Q: A leucine on a strand of the target, a profilin-2-like protein from Sparidae, lies among methionine and valine side chains, with lysines and an arginine nearby. A 72-residue helical minibinder is modelled against it.

Target: MSWDQWTTNMLENKEVAEAAICGKEGGIWSASDMFKGITPDEIKALYAGTEGPGNGSIVNLAGIKAMVLKTEESNGNKVITLVTMKNTVMSESSPLVIGFFKTGLVIGLGKPGFRSVGVTVESTTSQLKNRGL

Starting binder: GPAAPAAAAARDWAELERKFMRRMKKRRGRFSPRQRRILIRLFRQLKDDNDDENNLDDVEDLMDKMIEYVAD

In silico complex, binder last:
């Protein structure tokens, strides 16, 4: 299965607005339109320190600022839930969820007011882990 | 200056904090005690980081979504 098929599968959930899968070294393996702007420095920042970004810290992805709300574990994978901050591109705050597998990360942006992006990111991350990633 | 806007914003932040606490109480069955403590800490950090914010409507939307997206 190609990386594009993985992100296409995430986008089958109509509450998921954008999806990406990136390598931990900063490469974009697949991304929907908004997430094509993710930079290696933005990815590197997610691995900074021993525990990554703490609650309340600001994360940037493709020029989108988001605040970390919580960090959880799902099937042995770290999952971070964030909320996006309004700007000229996004008129409402949306959920942003990041799941970490061994070699990379899964990123999902939900539509404002919908939370199922979390389940989609957790499921995708778990499936990648189950395949040895 | 920042002092004058900060005094006006402090009054408006008190109202926003009351709305935040009401919103969390309305959804208390959706949060663990740990999640509630996290939400209160995040709100304080948001207030500190945005002390000179001029548009509290954008901050109110962020606050409402913080509560919504932390649940479950």
């Amino acid at each position: 299965m190609s990386w594009d098929q993985w992100t296409t599968n995430m986008l089958e959930n109509k509450e998921v607005a954008e999806a990406a899968i990136c390598g931990k070294e900063g490469g974009i393996w697949s991304a929907s339109d908004m997430f094509k702007g993710i930079t290696p420095d933005e990815i590197k920042a997610l691995y900074a320190g021993t525990e990554g970004p703490g609650n309340g810290s600001i994360v940037n992805l493709a020029g989108i600022k988001a605040m970390v709300l919580k960090t959880e574990e799902s099937n042995g994978n770290k999952v971070i839930t964030l909320v996006t901050m309004k700007n000229t591109v996004m008129s409402e705050s949306s959920p942003l969820v990041i799941g970490f597998f061994k070699t990379g990360l899964v990123i999902g942006l939900g539509k404002p007011g919908f939370r199922s992006v979390g389940v989609t990111v957790e499921s995708t991350t778990s499936q990648l882990k189950n395949r040895g990633l | 200056g920042p002092a004058a806007p900060a005094a006006a914003a402090a009054r408006d932040w008190a109202e926003l904090e009351r709305k935040f606490m009401r919103r969390m109480k309305k959804r208390r069955g959706r949060f663990s005690p740990r999640q509630r403590r996290i939400l209160i800490r995040l709100f304080r950090q948001l207030k500190d980081d945005n002390d000179d914010e001029n548009n509290l409507d954008d901050v109110e939307d962020l606050m409402d979504k913080m509560i919504e997206y932390v649940a479950d």

How should I read the results?

A: Structures and binding effects alike are computed predictions, with nothing measured at the bench. Each variant alters the current lead, the best binder so far.

Q: Estimate the effect of Y69→F with A71→V, in helix 3. Y69 touches target L69, V83, S94, P95 and R115 and hydrogen-bonds to the G113 backbone; A71's backbone bonds to target R115.

A: Predicted binding is impaired, and no reliable pose emerges. Losing the tyrosine hydroxyl may contribute.

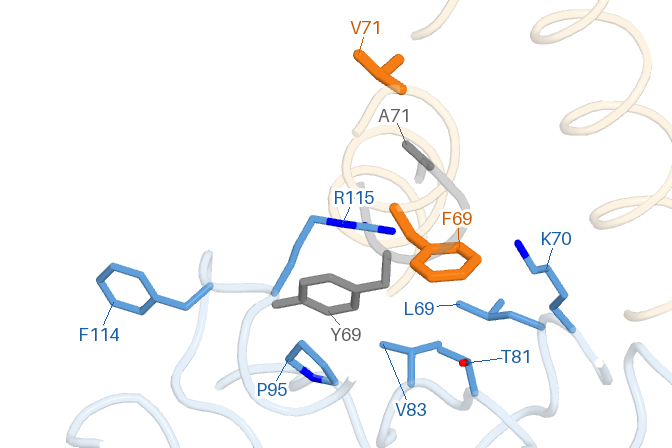
Y69→F and A71→V near target V83, P95 and R115, with old side chains gray, new ones orange and target residues blue. In every panel, a dashed line is a polar contact in that particular model; the discussion ignores those that don't recur across predictions.

Q: Characterise L42→H, D58→S, D61→K and Y69→L. L42 meets target N55 and L69, both aspartates meet target K86, and Y69 lies against target P95.

A: Unfavourable: modelled binding suffers and placement is uncertain. A lysine facing target K86 could be repelled, though no substitution is isolated.

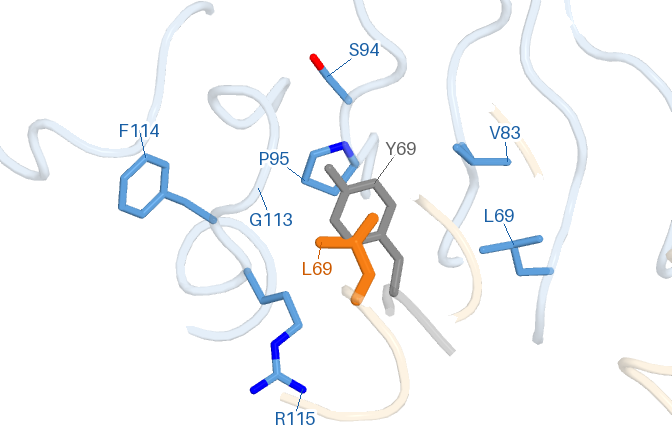
Y69→L, overlaid on the earlier pose, near target V83 and P95.

Q: Does L42→N alone, where helix 2 touches target N55 and L69, gain or lose affinity?

A: It loses predicted affinity, with no dependable pose. Polar asparagine probably suits the target leucine poorly.

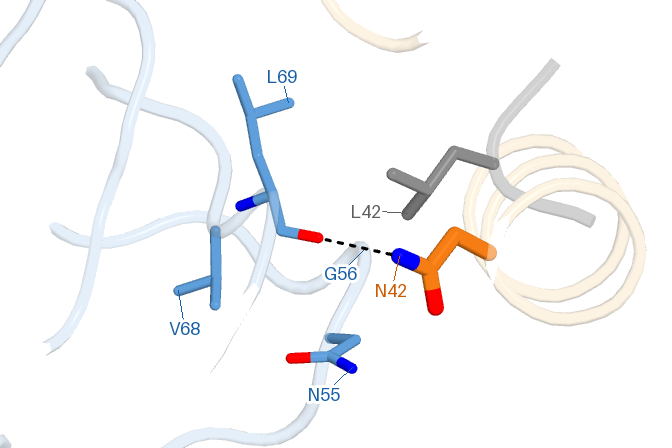
L42→N beside target N55 and L69.

Q: Would Q45→K, where helix 2 rests on target G56, improve, impair or maintain binding?

A: It is predicted to improve it, and becomes the current lead. K45 still touches target G56, while D61 loses a bond to target S93 and L62 leaves target M85. These contacts don't explain the gain.

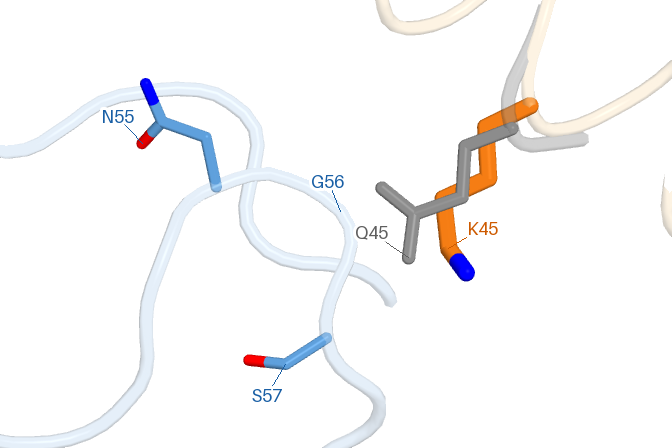
Q45→K beside target G56.

Q: What is the effect of M66→Y? This helix 3 methionine lies against target M67 and L69.

A: Very unfavourable: computed binding drops sharply and the pose is unresolved. A rigid ring may not fit where a flexible chain does.

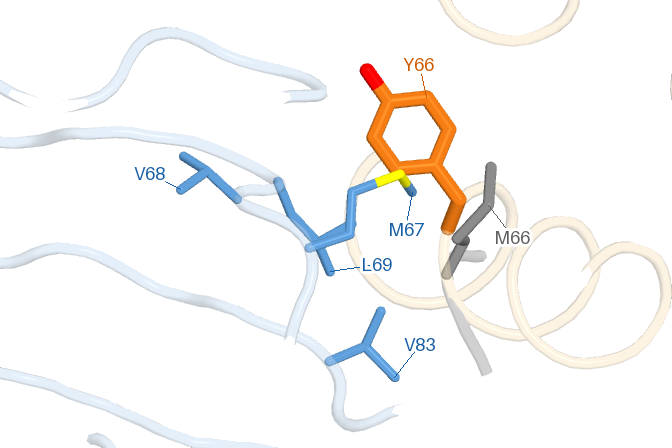
M66→Y beside target M67 and L69.

Q: Is affinity gained or lost with Q35→V, K65→E, M66→L and Y69→R? The originals respectively graze target K70 and contact target S93, L69 and P95.

A: Much predicted affinity is lost, and no clear pose remains. Charged arginine may be unwelcome beside target V83 and P95, but the cause could be shared.

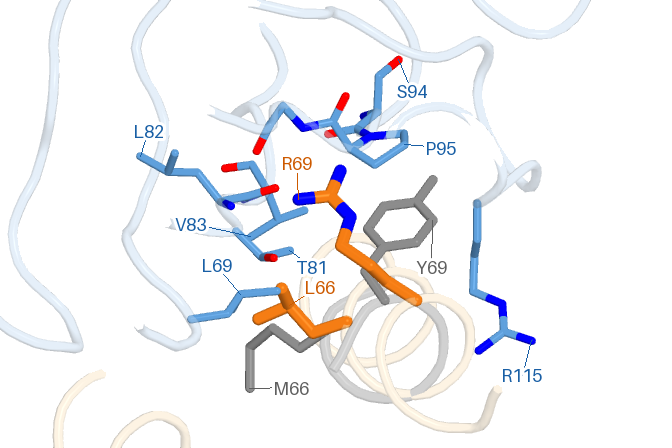
Y69→R and M66→L, overlaid on the earlier pose, near target L69, V83 and P95.

Q: What is your estimate for L42→F with V70→Y? Both originals touch target L69.

A: Modelled binding is severely impaired, without a trustworthy pose. Two aromatic rings may crowd that leucine.

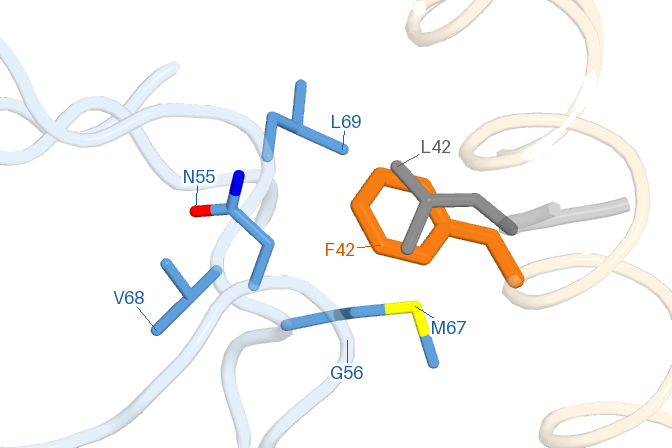
L42→F near target M67 and L69.

Q: Characterise I38→S with L62→T. I38, in helix 2, brushes target N55 and L69; L62, in helix 3, contacts target V83.

A: Strongly favourable in the prediction, so both join K45 in the current lead. T62 keeps target V83 and adds a hydrogen bond to target S93, S38 stays peripheral, and L42 reaches target M67. Threonine plausibly suits this border between nonpolar and polar surface, though either substitution could contribute.

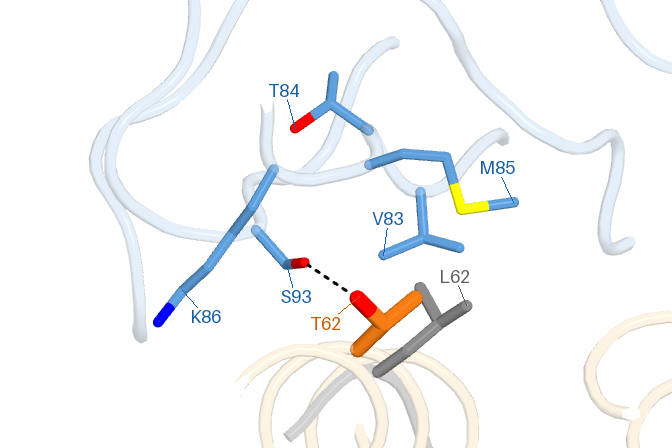
L62→T beside target V83 and S93.

Q: Tell me whether Y69→F alone gains or loses affinity. Y69 touches target V83, S94, P95 and R115 and bonds to the G113 backbone.

A: Predicted affinity falls steeply. Phenylalanine keeps that packing but loses the bond to target G113, suggesting that an aromatic ring here needs its hydroxyl.

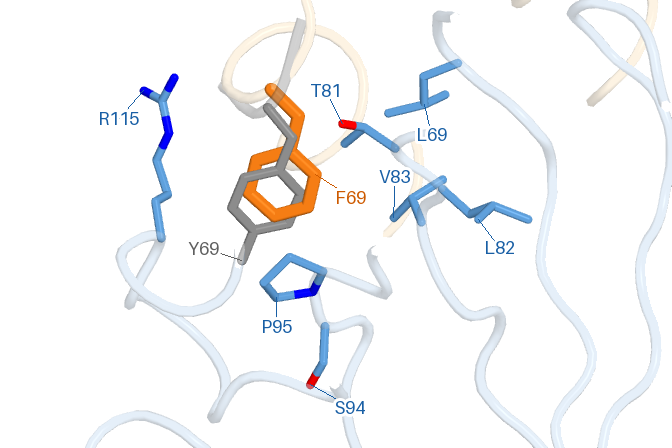
Y69→F among target V83, P95 and R115.

Q: Estimate the effect of M63→L with D72→Q. M63 has no stable target contact, and terminal D72 sits near like-charged target E72.

A: Computed binding is greatly impaired. L63 remains uninvolved, Q72 meets target R115, and Y69 loses its backbone bond to target K70. That loss may outweigh any relief from repulsion.

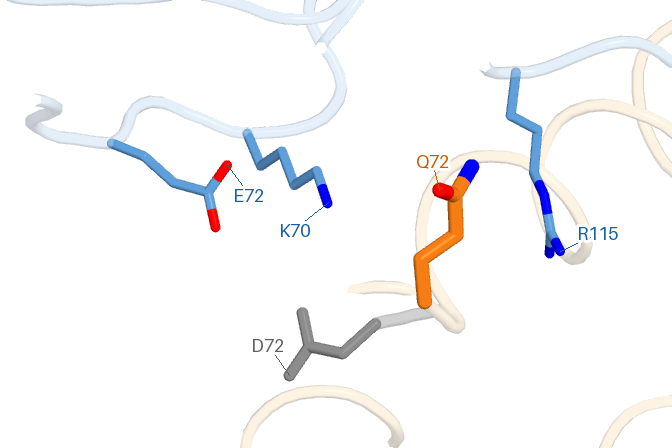
D72→Q near target K70, E72 and R115.

Q: How would you describe L42→N with D58→S? L42 contacts target N55, M67 and L69; D58 forms a salt bridge with target K86.

A: Very unfavourable for predicted binding, with no settled pose. Giving up nonpolar packing and a charge pair together is a plausible cause.

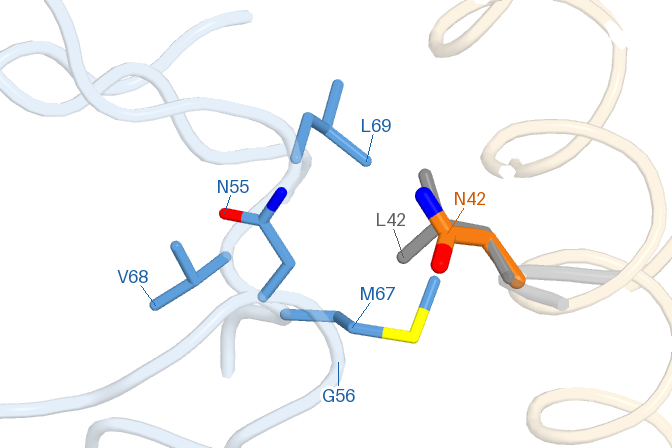
L42→N, overlaid on the earlier pose, near target M67 and L69.

Q: Does M66→E, replacing a contact with target L69, gain or lose affinity?

A: It loses heavily in the prediction, and its placement is unclear. Burying a carboxylate against leucine is probably costly.

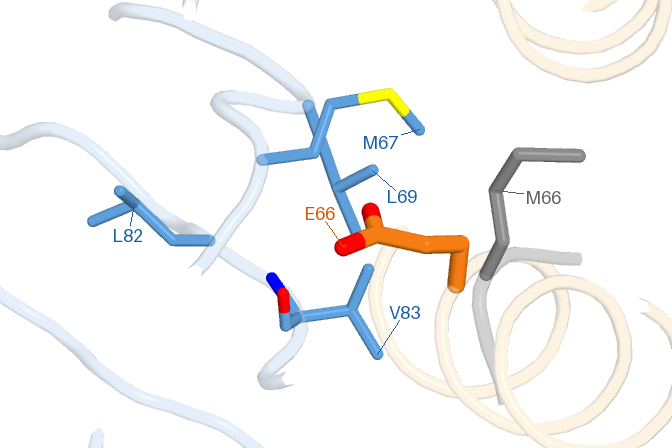
M66→E, overlaid on the earlier pose, near target L69 and V83.

Q: What do you expect from R30→Q, D61→S, T62→L and V70→T? R30 is near target R115, D61 pairs with target K86, T62 bonds to target S93, and V70 touches target L69.

A: Predicted binding is roughly maintained, so the current lead stays. The D61 salt bridge, T62 hydrogen bond and V70 packing go, but L62 reaches target M85 and Q30 removes a like-charge approach. These may cancel out.

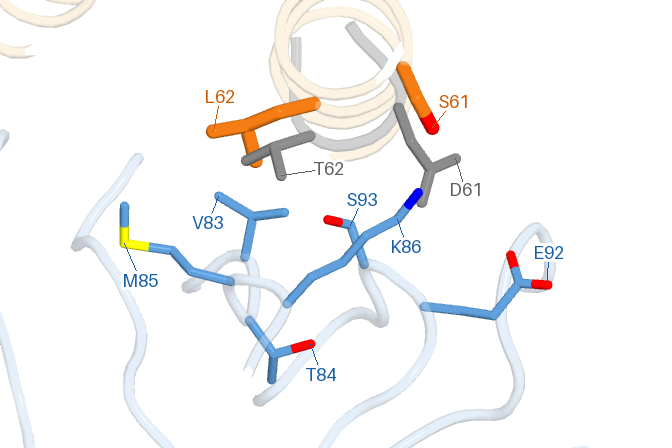
T62→L and D61→S near target M85, K86 and S93.

Q: Characterise D58→M, D61→L, E68→A and Y69→K. Both aspartates pair with target K86, E68's backbone bonds to target R115, and Y69 contacts target V83 and P95.

A: Highly unfavourable for modelled binding, with no credible pose. Removing three acids and adding a lysine probably suits this positively charged area badly.

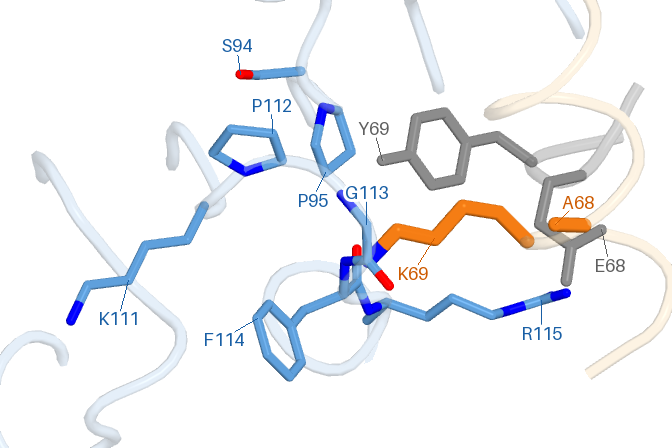
Y69→K and E68→A, overlaid on the earlier pose, near target P95 and R115.

Q: Is affinity gained or lost with R41→H, D58→S, K65→L and Y69→L? R41 lacks a lasting contact, D58 pairs with target K86, binder K65 meets target S93, and Y69 bonds to target G113.

A: Predicted affinity is gained, and all four enter the current lead. H41 bonds to the target N55 backbone, and S58 touches target K86 without a salt bridge. L65 covers target V83, S93 and S94, while binder L69 meets target L69, P95 and R115. L46 and D49 also reach target M67 and I58, respectively. Broader nonpolar packing may offset the lost polar bonds, but no substitution earns sole credit.

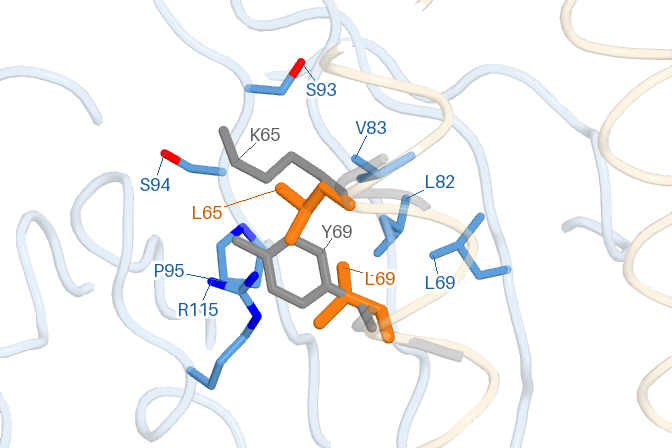
Y69→L and K65→L near target V83, S93 and P95.

Q: Estimate the effect of S32→T, H41→F, K45→Q and T62→I. Loop residue S32 has no regular partner, H41 bonds to target N55, K45 touches target G56 and M67, and T62 bonds to target S93.

A: Computed binding is impaired. F41 only grazes the target, Q45 keeps just target G56, and I62 contacts target V83 and M85. Both hydrogen bonds vanish, as does D49's salt bridge to target K65, which together may explain the decline.

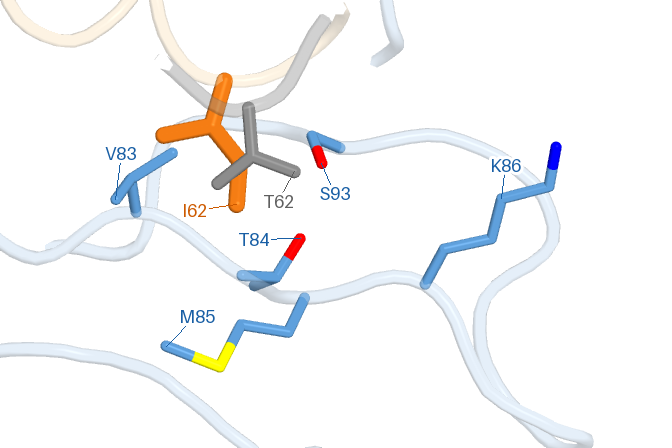
T62→I near target V83, M85 and S93.

Q: What is the effect of K47→R with D49→N, in helix 2? K47 makes no consistent contact; D49 touches target I58 and pairs with target K65.

A: Unfavourable: predicted binding suffers. R47 stays uninvolved, while N49 keeps target I58 but offers target K65 only a backbone hydrogen bond. The missing charge pair is the likely cost.

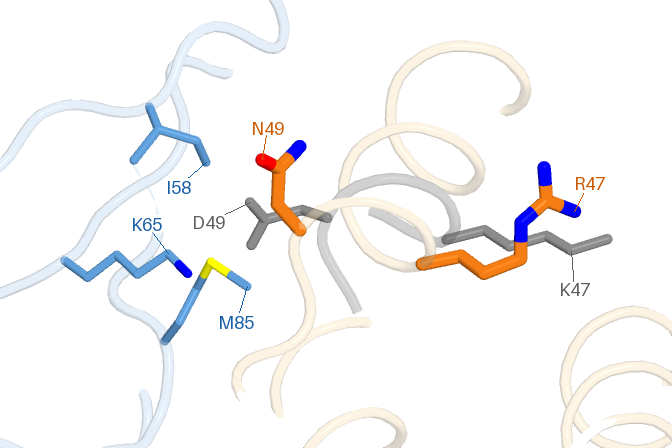
D49→N and K47→R near target I58 and K65.

Q: Does L42→N with D49→N gain or lose affinity? L42 contacts target N55 and L69; D49 meets target I58 and K65.

A: It loses a great deal of predicted affinity. N42 touches target M67 and L69 and bonds to the target backbone at G56 and L69, while N49 lacks the salt bridge. The new bonds apparently cannot compensate.

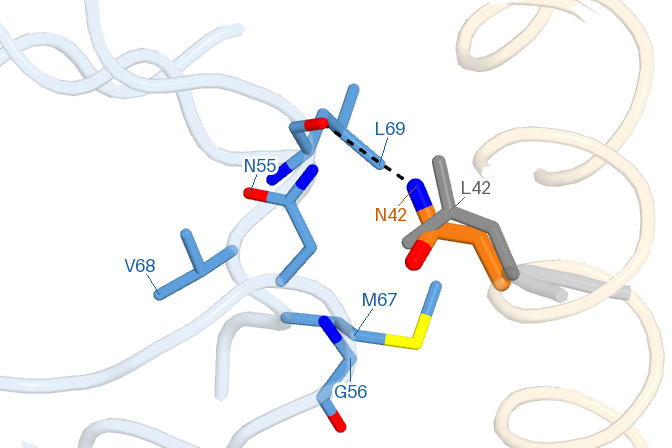
L42→N near target G56, M67 and L69.

Q: And your estimate for L42→N alone in this lead, replacing the same contacts with target N55 and L69?

A: Modelled binding is severely impaired. N42 bonds to the target G56 backbone and touches target M67 but leaves target L69, and H41 loses its bond to target N55. Leucine may both cover the nonpolar surface and position its neighbours.

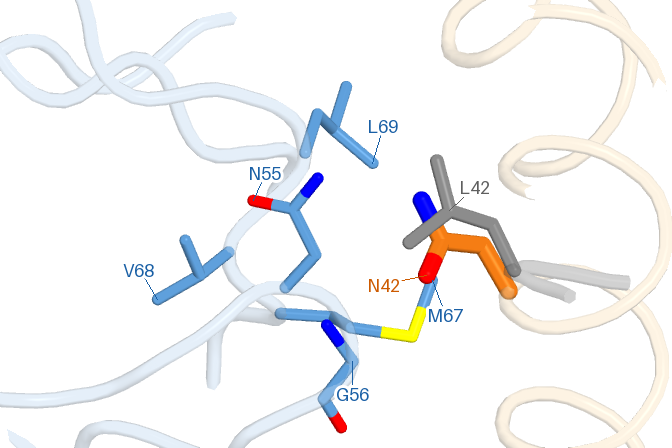
L42→N near target N55, G56 and L69.

Q: Which design is best overall?

A: The one carrying I38→S, R41→H, Q45→K, D58→S, L62→T, K65→L and Y69→L. It is predicted to bind far better than the start, with a confidently modelled interface.

Final binder: GPAAPAAAAARDWAELERKFMRRMKKRRGRFSPRQRRSLIHLFRKLKDDNDDENNLDSVEDTMDLMIELVAD

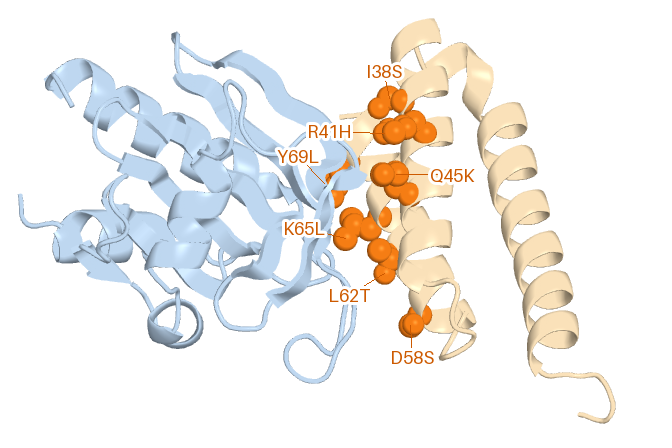
The final complex, with the target pale blue, the binder pale orange and side chains that differ from the start as orange spheres.

Q: What does this target want from a binder?

A: The predictions favour a nonpolar centre of moderately sized side chains. Binder L42, M66, L69 and V70 surround target L69, L46 covers target M67 and M85, and L65 lies on target V83. At binder position 69, tyrosine does much better than phenylalanine, and leucine succeeds in the company of H41, S58 and L65.

Around that centre, they favour K45 and matched polar partners: H41 for target N55, T62 for target S93, and acidic D49 and D61 for target K65 and K86. Those pairings rest on combined substitutions, so their individual worth is less certain.

They disfavour asparagine at binder position 42, tyrosine or glutamate at 66, and combinations that put aromatic rings at 42 and 70 or a positive charge at 69.